Shaping a minibinder for a bacterial heme NO-binding domain

The target is a bacterial heme NO-binding domain-containing protein, with this sequence: MYGMINKFISTTVINRYGQSAWDEIKTSLGDYESTFLEVQPYSDEVTFGIVGASVEHLNVDLAVFLRQMGEDWVKETSQGSYKEMYSLVSGGAFEFISNLNNMHQVISAQLEELVPPSFLCEKNDDGSITIHYHSSRDGLEPFVEGLLMGVCEHFNQPATVSTVKLRDENNPFSTFRIDFK

The starting design is a 66-residue minibinder with two helices: QSAAEELMELAERAQKAFMKKINEEAKKDKDNGKEKKKLLYFFEFYFPLLKLLAYLDAILRRFRNQ

Co-folded model of the target and the binder:
């Protein structure tokens, strides 16, 4: 069975950099890696190798690549397997993000061991959105920025997404801001 | 056992508990069928997102350890 993340990484590379770039990355990984991507579930080591080869070959920062992946995650899921879910959201980006935060609340209440990320969002008086992002996982803020941008794009709400504050030892969550045009 | 496999096991337990709760509430409040359907679809979407985040976390940890 083909790995969800490995296929998703290949789709991001192909959509943004072209098929020939992906073919070169596959070649750099060796023959067994390219065959493995098509037909079997994968270990974390395989996925790590693909990401490393991609950022090196494409000469992009990992943060940029993660942001691209976040944007494309929304594009792929909204056009594919989860299209109906997106169509049920009538309140745009704010409702979508609020529903993600609702999943954190529901799952945390049911199973303490699963620590899902939270996306506590607030509309500001000027119409912008503030998102307080909390996760036990470190370094995913670029991916979340991309995901938020993709959500705004899906709902046809042109926007700028920025990281206002990164988490630190004194403040355990990062803050994003969505400014609509 | 990888971080992604651990998260998948936990997420499957959470999925079972959540589905049970949603089905019990749907039986009590038939007028909220559209809202319950939306919540169910969001939960099903949320599982793949959690899995992706766990994979990305494992990748980022390896980059820091190089």
């Amino acid at each position: 069975m083909y790995g969800m993340i490995n296929k998703f990484i290949s789709t991001t590379v192909i959509n943004r950099y072209g098929q020939s770039a992906w073919d070169e990355i596959k070649t750099s990984l060796g023959d067994y890696e390219s065959t493995f991507l098509e037909v079997q579930p994968y270990s974390d080591e395989v996925t790590f190798g693909i990401v490393g080869a991609s950022v090196e070959h494409l000469n992009v920062d990992l943060a940029v690549f993660l942001r691209q992946m976040g944007e494309d995650w929304v594009k792929e899921t909204s056009q594919g397997s989860y299209k109906e879910m997106y169509s049920l959201v009538s309140g745009g980006a704010f409702e979508f993000i609020s529903n993600l935060n609702n999943m954190h609340q529901v799952i945390s209440a049911q199973l303490e061991e699963l620590v899902p990320p939270s996306f506590l969002c607030e509309k500001n008086d000027d119409g912008s959105i503030t998102i307080h992002y909390h996760s036990s996982r470190d370094g995913l803020e670029p991916f979340v920025e991309g995901l938020l941008m993709g959500v705004c794009e899906h709902f046809n709400q042109p926007a700028t997404v920025s990281t206002v504050k990164l988490r630190d030892e004194n403040n355990p969550f990062s803050t994003f801001r969505i400014d609509f045009k | 056992q990888s971080a992604a496999e651990e998260l998948m096991e936990l997420a499957e337990r959470a999925q079972k508990a959540f589905m049970k709760k949603i089905n019990e509430e749907a039986k009590k409040d038939k007028d909220n069928g559209k809202e319950k359907k939306k919540l169910l679809y969001f939960f099903e979407f949320y599982f793949p997102l959690l899995k992706l985040l766990a994979y990305l976390d494992a990748i980022l940890r390896r980059f820091r350890n190089q």

Its second helix lies along a mostly hydrophobic surface. Binder F42, F45 and Y46 sit around target M85, F96 and L100, while binder L52, L53 and L56 meet target F143. The first helix touches the target loop around L111 and E113.

All structures and outcomes here are a prediction model's judgments, not laboratory measurements. Each round mutates the best design so far and is compared with it. Mutations always refer to the binder.

Problem: In round 1, what does L7Y + Y55I + I59Y do?

Solution: It is expected to reduce affinity, and is dropped. Binder Y55 rested on target I5, and binder I59 on target T47, F48 and V51. Tyrosine may be too bulky at 59, but the model cannot place this variant reliably, so the cause is uncertain.

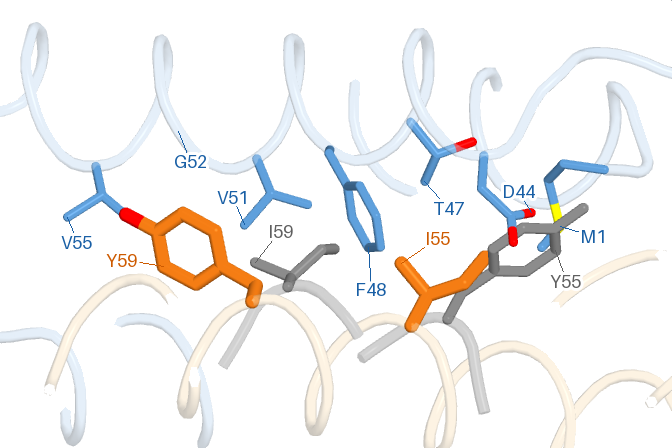
I59Y and Y55I near target I5's helix and T47, F48 and V51, with old side chains gray, new ones orange and target residues blue. These views use one predicted model apiece and draw its polar contacts as dashes; some don't hold up in repeat predictions, and the text doesn't count them.

Problem: How does A14V + F42L + Y46H + L50V fare in round 2?

Solution: Expected affinity falls sharply, so the starting design stays. Binder F42 and Y46 covered target L100 and M103, and binder L50 met target P116. Smaller side chains may underfill this patch, though no dependable structure shows it.

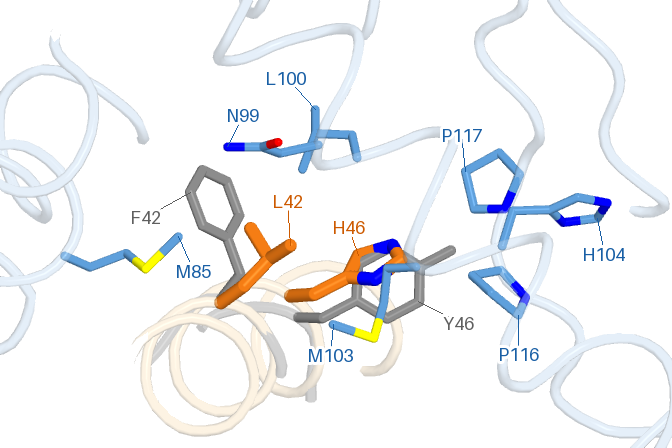
F42L and Y46H beside target M85, L100, M103 and P116.

Problem: What follows from A4Y + Y55N + L56N in round 3?

Solution: The set is expected to reduce affinity greatly and is discarded. Binder L56 lay among target L66, M69, L140 and F143, poor partners for a polar asparagine. That explanation is tentative, since the variant's placement is unresolved.

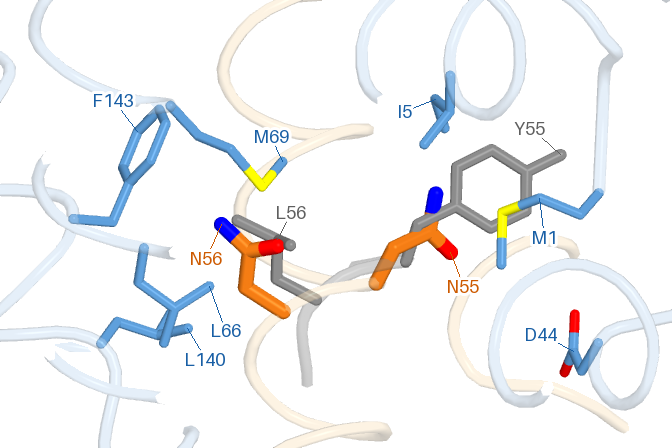
L56N and Y55N with target I5, L66, M69, L140 and F143.

Problem: Round 4 tries F45Q + L49Y + R62H. What happens?

Solution: Lower affinity is expected, and nothing is kept. Binder Q45 retains target Y82 and M85 but loses T77, Y86, F96 and L100, suggesting that glutamine fills this pocket poorly. Binder H62 also gives up a salt bridge to target E45.

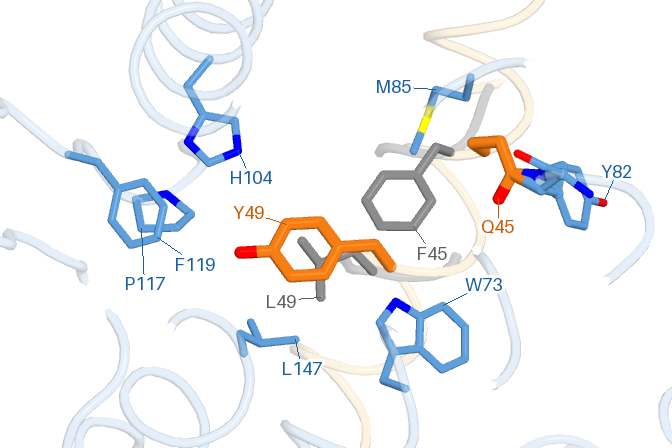
F45Q and L49Y among target W73, Y82, M85 and L147.

Problem: What is the effect of L10E + Y41L + R62Y in round 5?

Solution: It is expected to enhance affinity and becomes the best design so far. Binder L10 merely packed against target E113, whereas E10 hydrogen-bonds to the backbone of target E112, E113 and L114. A carboxylate suits exposed backbone amides, which may offset the lost polar links from binder 41 and 62 to target E84 and E45.

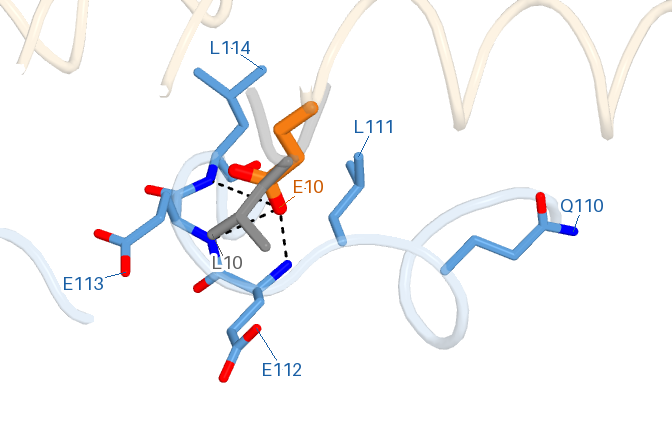
L10E at the target loop from Q110 to L114.

Problem: In round 6, how does A17V + F18Y + Y46F + L52P do?

Solution: A large reduction in affinity is expected, so the round 5 design stays. Binder L52 packed against target F8, W73 and F143. Proline there could disrupt the main binding helix, but the model offers no trustworthy arrangement to check.

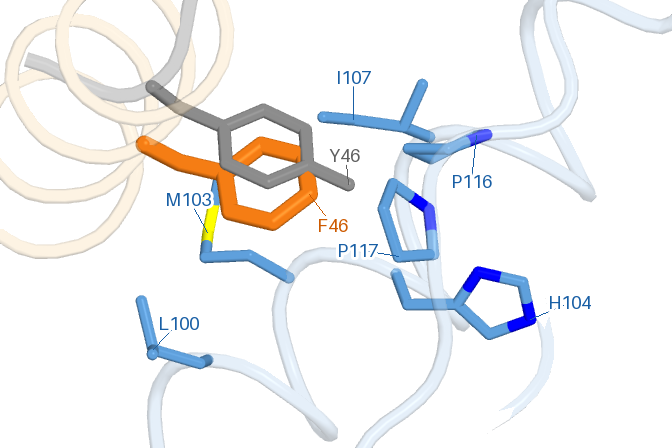
Y46F near target L100, M103, I107 and P116.

Problem: What comes of F42W + F45Y + Y46F in round 7?

Solution: Expected affinity is about unchanged, and the set is not adopted. Binder W42 and F46 keep their predecessors' partners, while binder Y45 adds hydrogen bonds to target W73 and Y86. The patch apparently tolerates these aromatic swaps, making Y46F a less likely culprit in round 6.

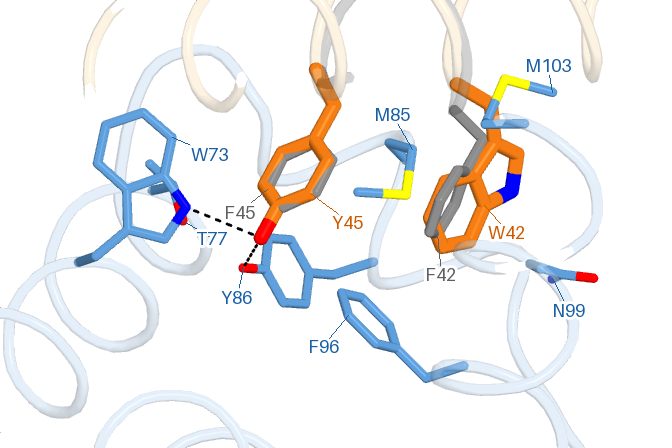
F45Y and F42W among target W73, Y86, F96 and M103.

Problem: Round 8 introduces A4F + E12D + F42W. What results?

Solution: This combination is expected to enhance affinity, and all three mutations carry forward. Binder F4 packs against target M1, which alanine only grazed. Binder W42 may fill the same site more fully, and D12 stays off the interface. No single mutation can claim the gain.

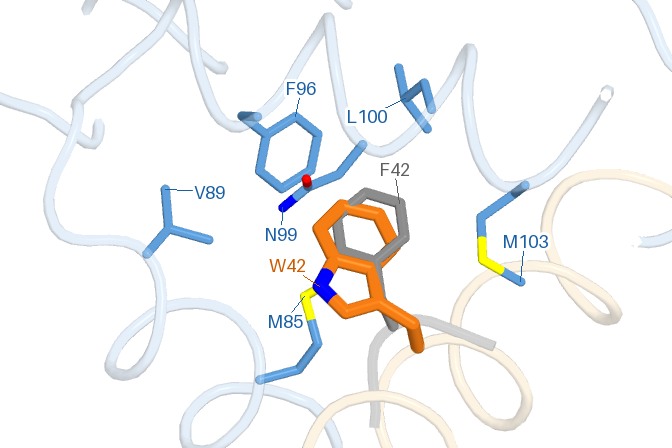
F42W against target M85, F96, N99, L100 and M103.

Problem: How does K38Y + L41I + F43Y + Y62N perform in round 9?

Solution: It is expected to reduce affinity and is set aside. All four positions keep their partners, and binder Y38 even gains a hydrogen bond to target N99. Binder F63 loses target F48, but the contacts offer no clear explanation.

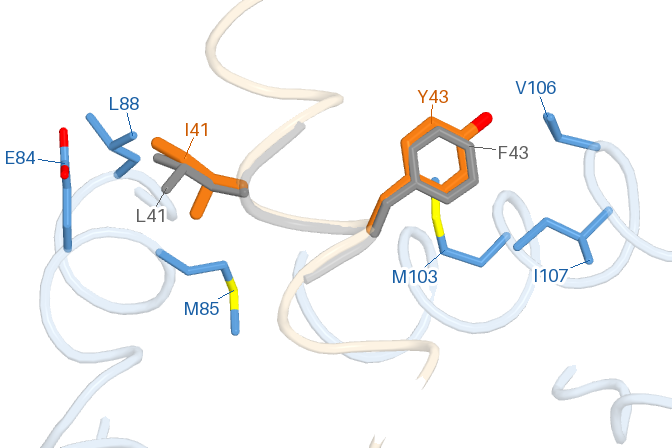
F43Y and L41I beside target E84, M85, M103 and I107.

Problem: What does A11S + L53A + R64K bring in round 10?

Solution: Expected affinity drops, leaving round 8's design in place. Binder L53 packed against target P117, L140 and F143, which alanine largely abandons. The resulting gap probably outweighs the new salt bridge from binder K64 to target D138.

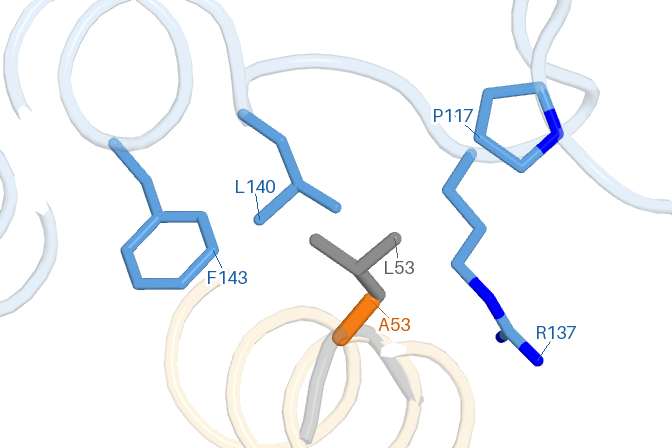
L53A with target P117, R137, L140 and F143.

Problem: In round 11, what happens with F45Y + Y46F + L49I + F63E?

Solution: Much lower affinity is expected, and the set is dropped. The first two mutations were tolerated in round 7, which points toward the others. Binder I49 loses target F143, and binder E63 replaces packing against target F48, V51, G52 and L62 with a backbone hydrogen bond, putting charge on a nonpolar surface.

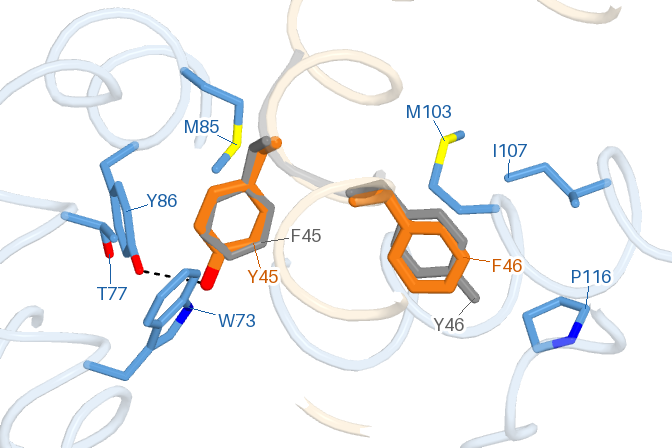
F45Y and Y46F near target M85, Y86, M103 and I107.

Problem: Where does F4Y + L41V + A58K lead in round 12?

Solution: It is expected to reduce affinity and is not kept. Binder K58 gains a salt bridge to target E113, but binder V41 trades target E84 for L88, and binder F18 loses target I107 and Q110. Valine's weaker preference for helices may also contribute.

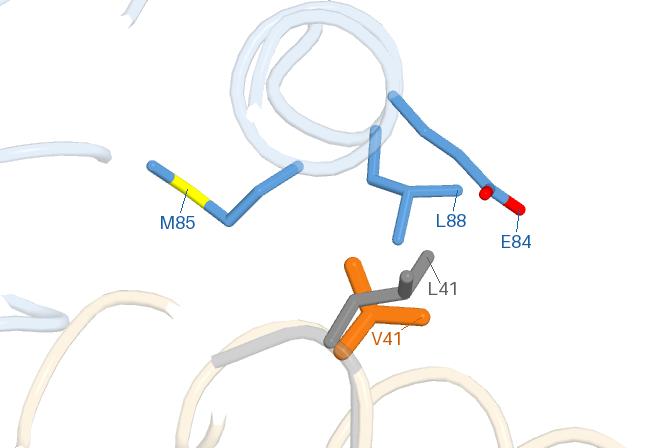
L41V beside target E84, M85 and L88.

Problem: Round 13 applies K37N + F45Y + L56T + F63L. How does it fare?

Solution: A reduction in affinity is expected, so round 8's design remains. Binder Y45 repeats its round 7 hydrogen bonds, but N37 loses the salt bridge to target E84. Binder T56 keeps only target L140, and binder L63 only target L62. Thinner packing is a plausible cause.

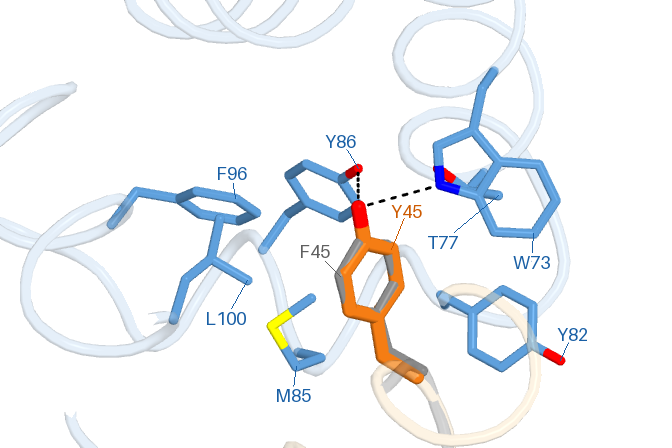
F45Y among target W73, T77, Y82, Y86 and F96.

Problem: What does L7D + F18L + L53F do in round 14?

Solution: Little change in affinity is expected, and the set is not adopted. Binder F53 reaches further, to target Y133, V144 and L147, and binder D7 pairs with target R137, while binder L18 loses target V106. The pocket at 53 seems to have room for a ring.

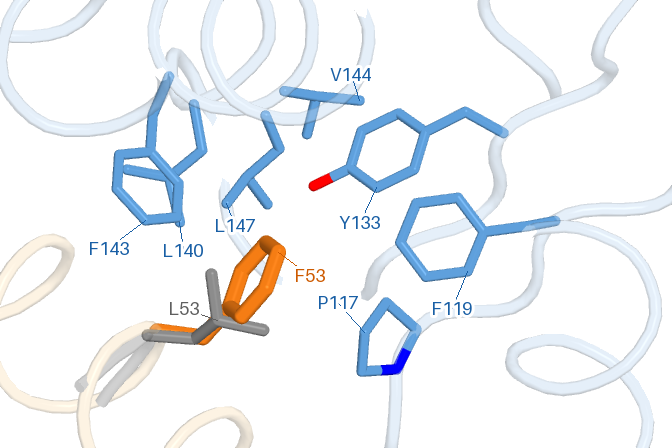
L53F among target P117, Y133, F143, V144 and L147.

Problem: How does E10M + L50Y + D57F turn out in round 15?

Solution: Expected affinity holds roughly level, so nothing carries forward. Binder M10 loses glutamate's backbone hydrogen bonds, while binder Y50 gains one to target L114 and packs against P117. These effects may cancel. Binder F57 still meets target R137.

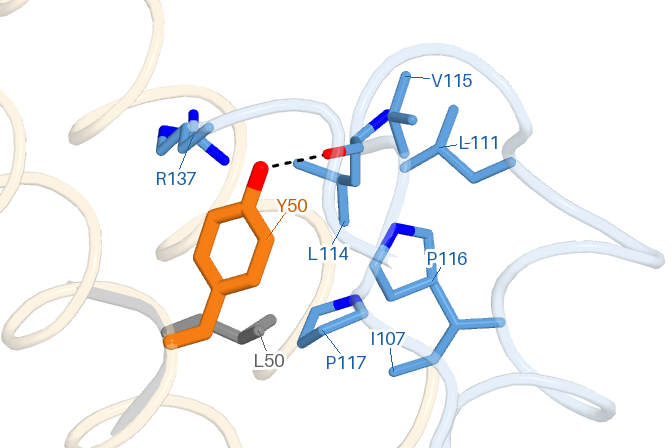
L50Y near target L114, P116 and P117.

Problem: In round 16, what follows from E9D + E44R + P48A + A54I?

Solution: The set is expected to enhance affinity and becomes the best design so far. Binder R44 and I54 turn glancing contacts into packing against target Y82 and L114, respectively. Binder A48 loosens its contact with target W73, but removing a mid-helix proline may steady the helix. Their separate contributions are unknown.

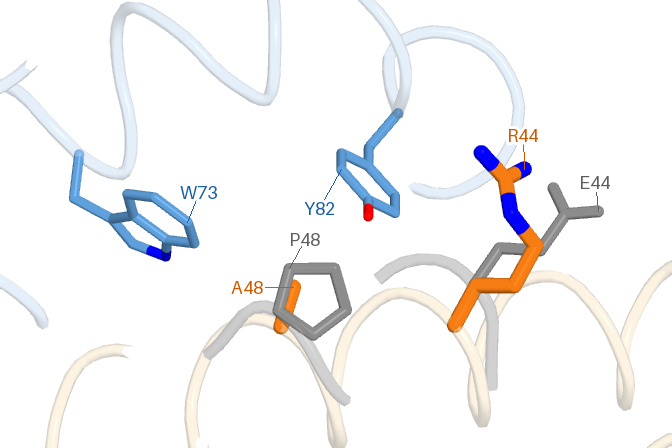
P48A and E44R beside target W73 and Y82.

Problem: What is the result of L7Q + L60I + F63V in round 17?

Solution: Affinity is expected to stay about the same, so round 16's design stays. Binder V63 sheds most of its packing and I60 loses target L62, while binder Q7 hydrogen-bonds to target R137. Position 63 apparently need not be aromatic, which tempers the packing argument of round 13.

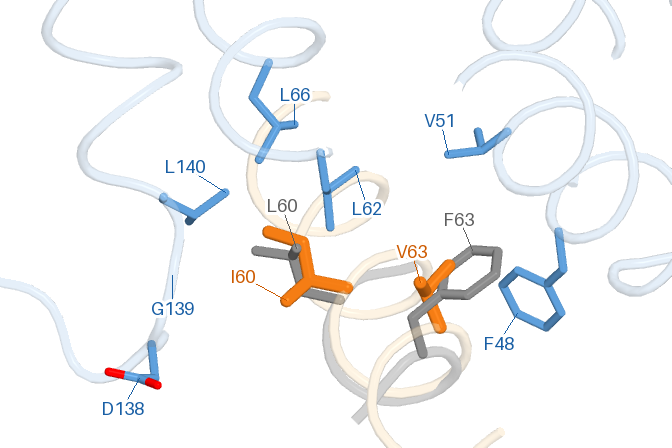
L60I and F63V near target F48, V51, L62 and L140.

Problem: Round 18 makes L50N + I54L + R61E. What does that do?

Solution: It is expected to reduce affinity and is discarded. Binder N50 swaps packing against target L114 for a backbone hydrogen bond, and binder L54 shifts from that residue to target R137. Losing nonpolar cover on target L114 may explain the decline.

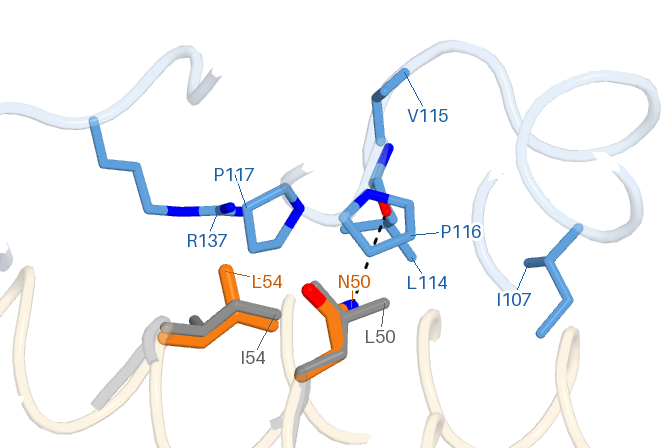
L50N and I54L near target L114, P116 and R137.

The overall best design comes from round 16 and is expected to bind far more strongly than the start, with a confidently modelled interface. It combines A4F + E9D + L10E + E12D + Y41L + F42W + E44R + P48A + A54I + R62Y: QSAFEELMDEADRAQKAFMKKINEEAKKDKDNGKEKKKLLLWFRFYFALLKLLIYLDAILRYFRNQ

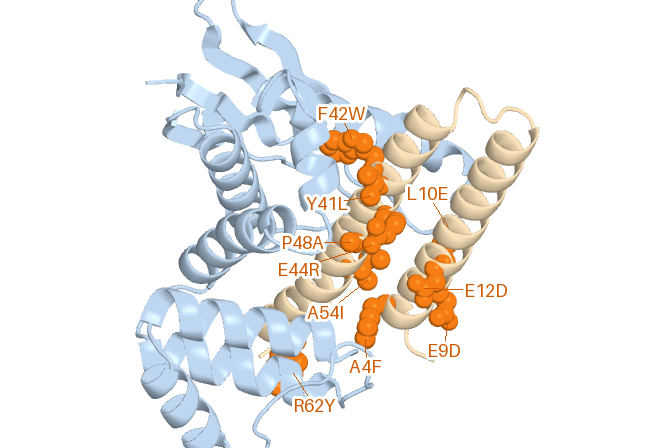
The final complex, with the target pale blue, the binder pale orange and side chains that differ from the start as orange spheres.

The predictions favor a continuous helix with a broad nonpolar face, though every round changed several positions together. Aromatics suit binder 42, 45 and 46, against target M85, F96, L100 and M103. Leucines suit binder 49, 52, 53 and 56, around target F143, with phenylalanine also tolerated at 53. Binder 50 and 54 favor sizeable side chains that cover target L114, and binder 59, 60 and 63 favor nonpolar ones. At the edge, glutamate at binder 10 can engage the target's loop backbone.

The predictions argue against proline within the binding helix, alanine at binder 53, polar replacements such as Q45, N50, N56 or T56, and charge at 63. An added hydrogen bond or salt bridge seldom appears to repay lost hydrophobic packing.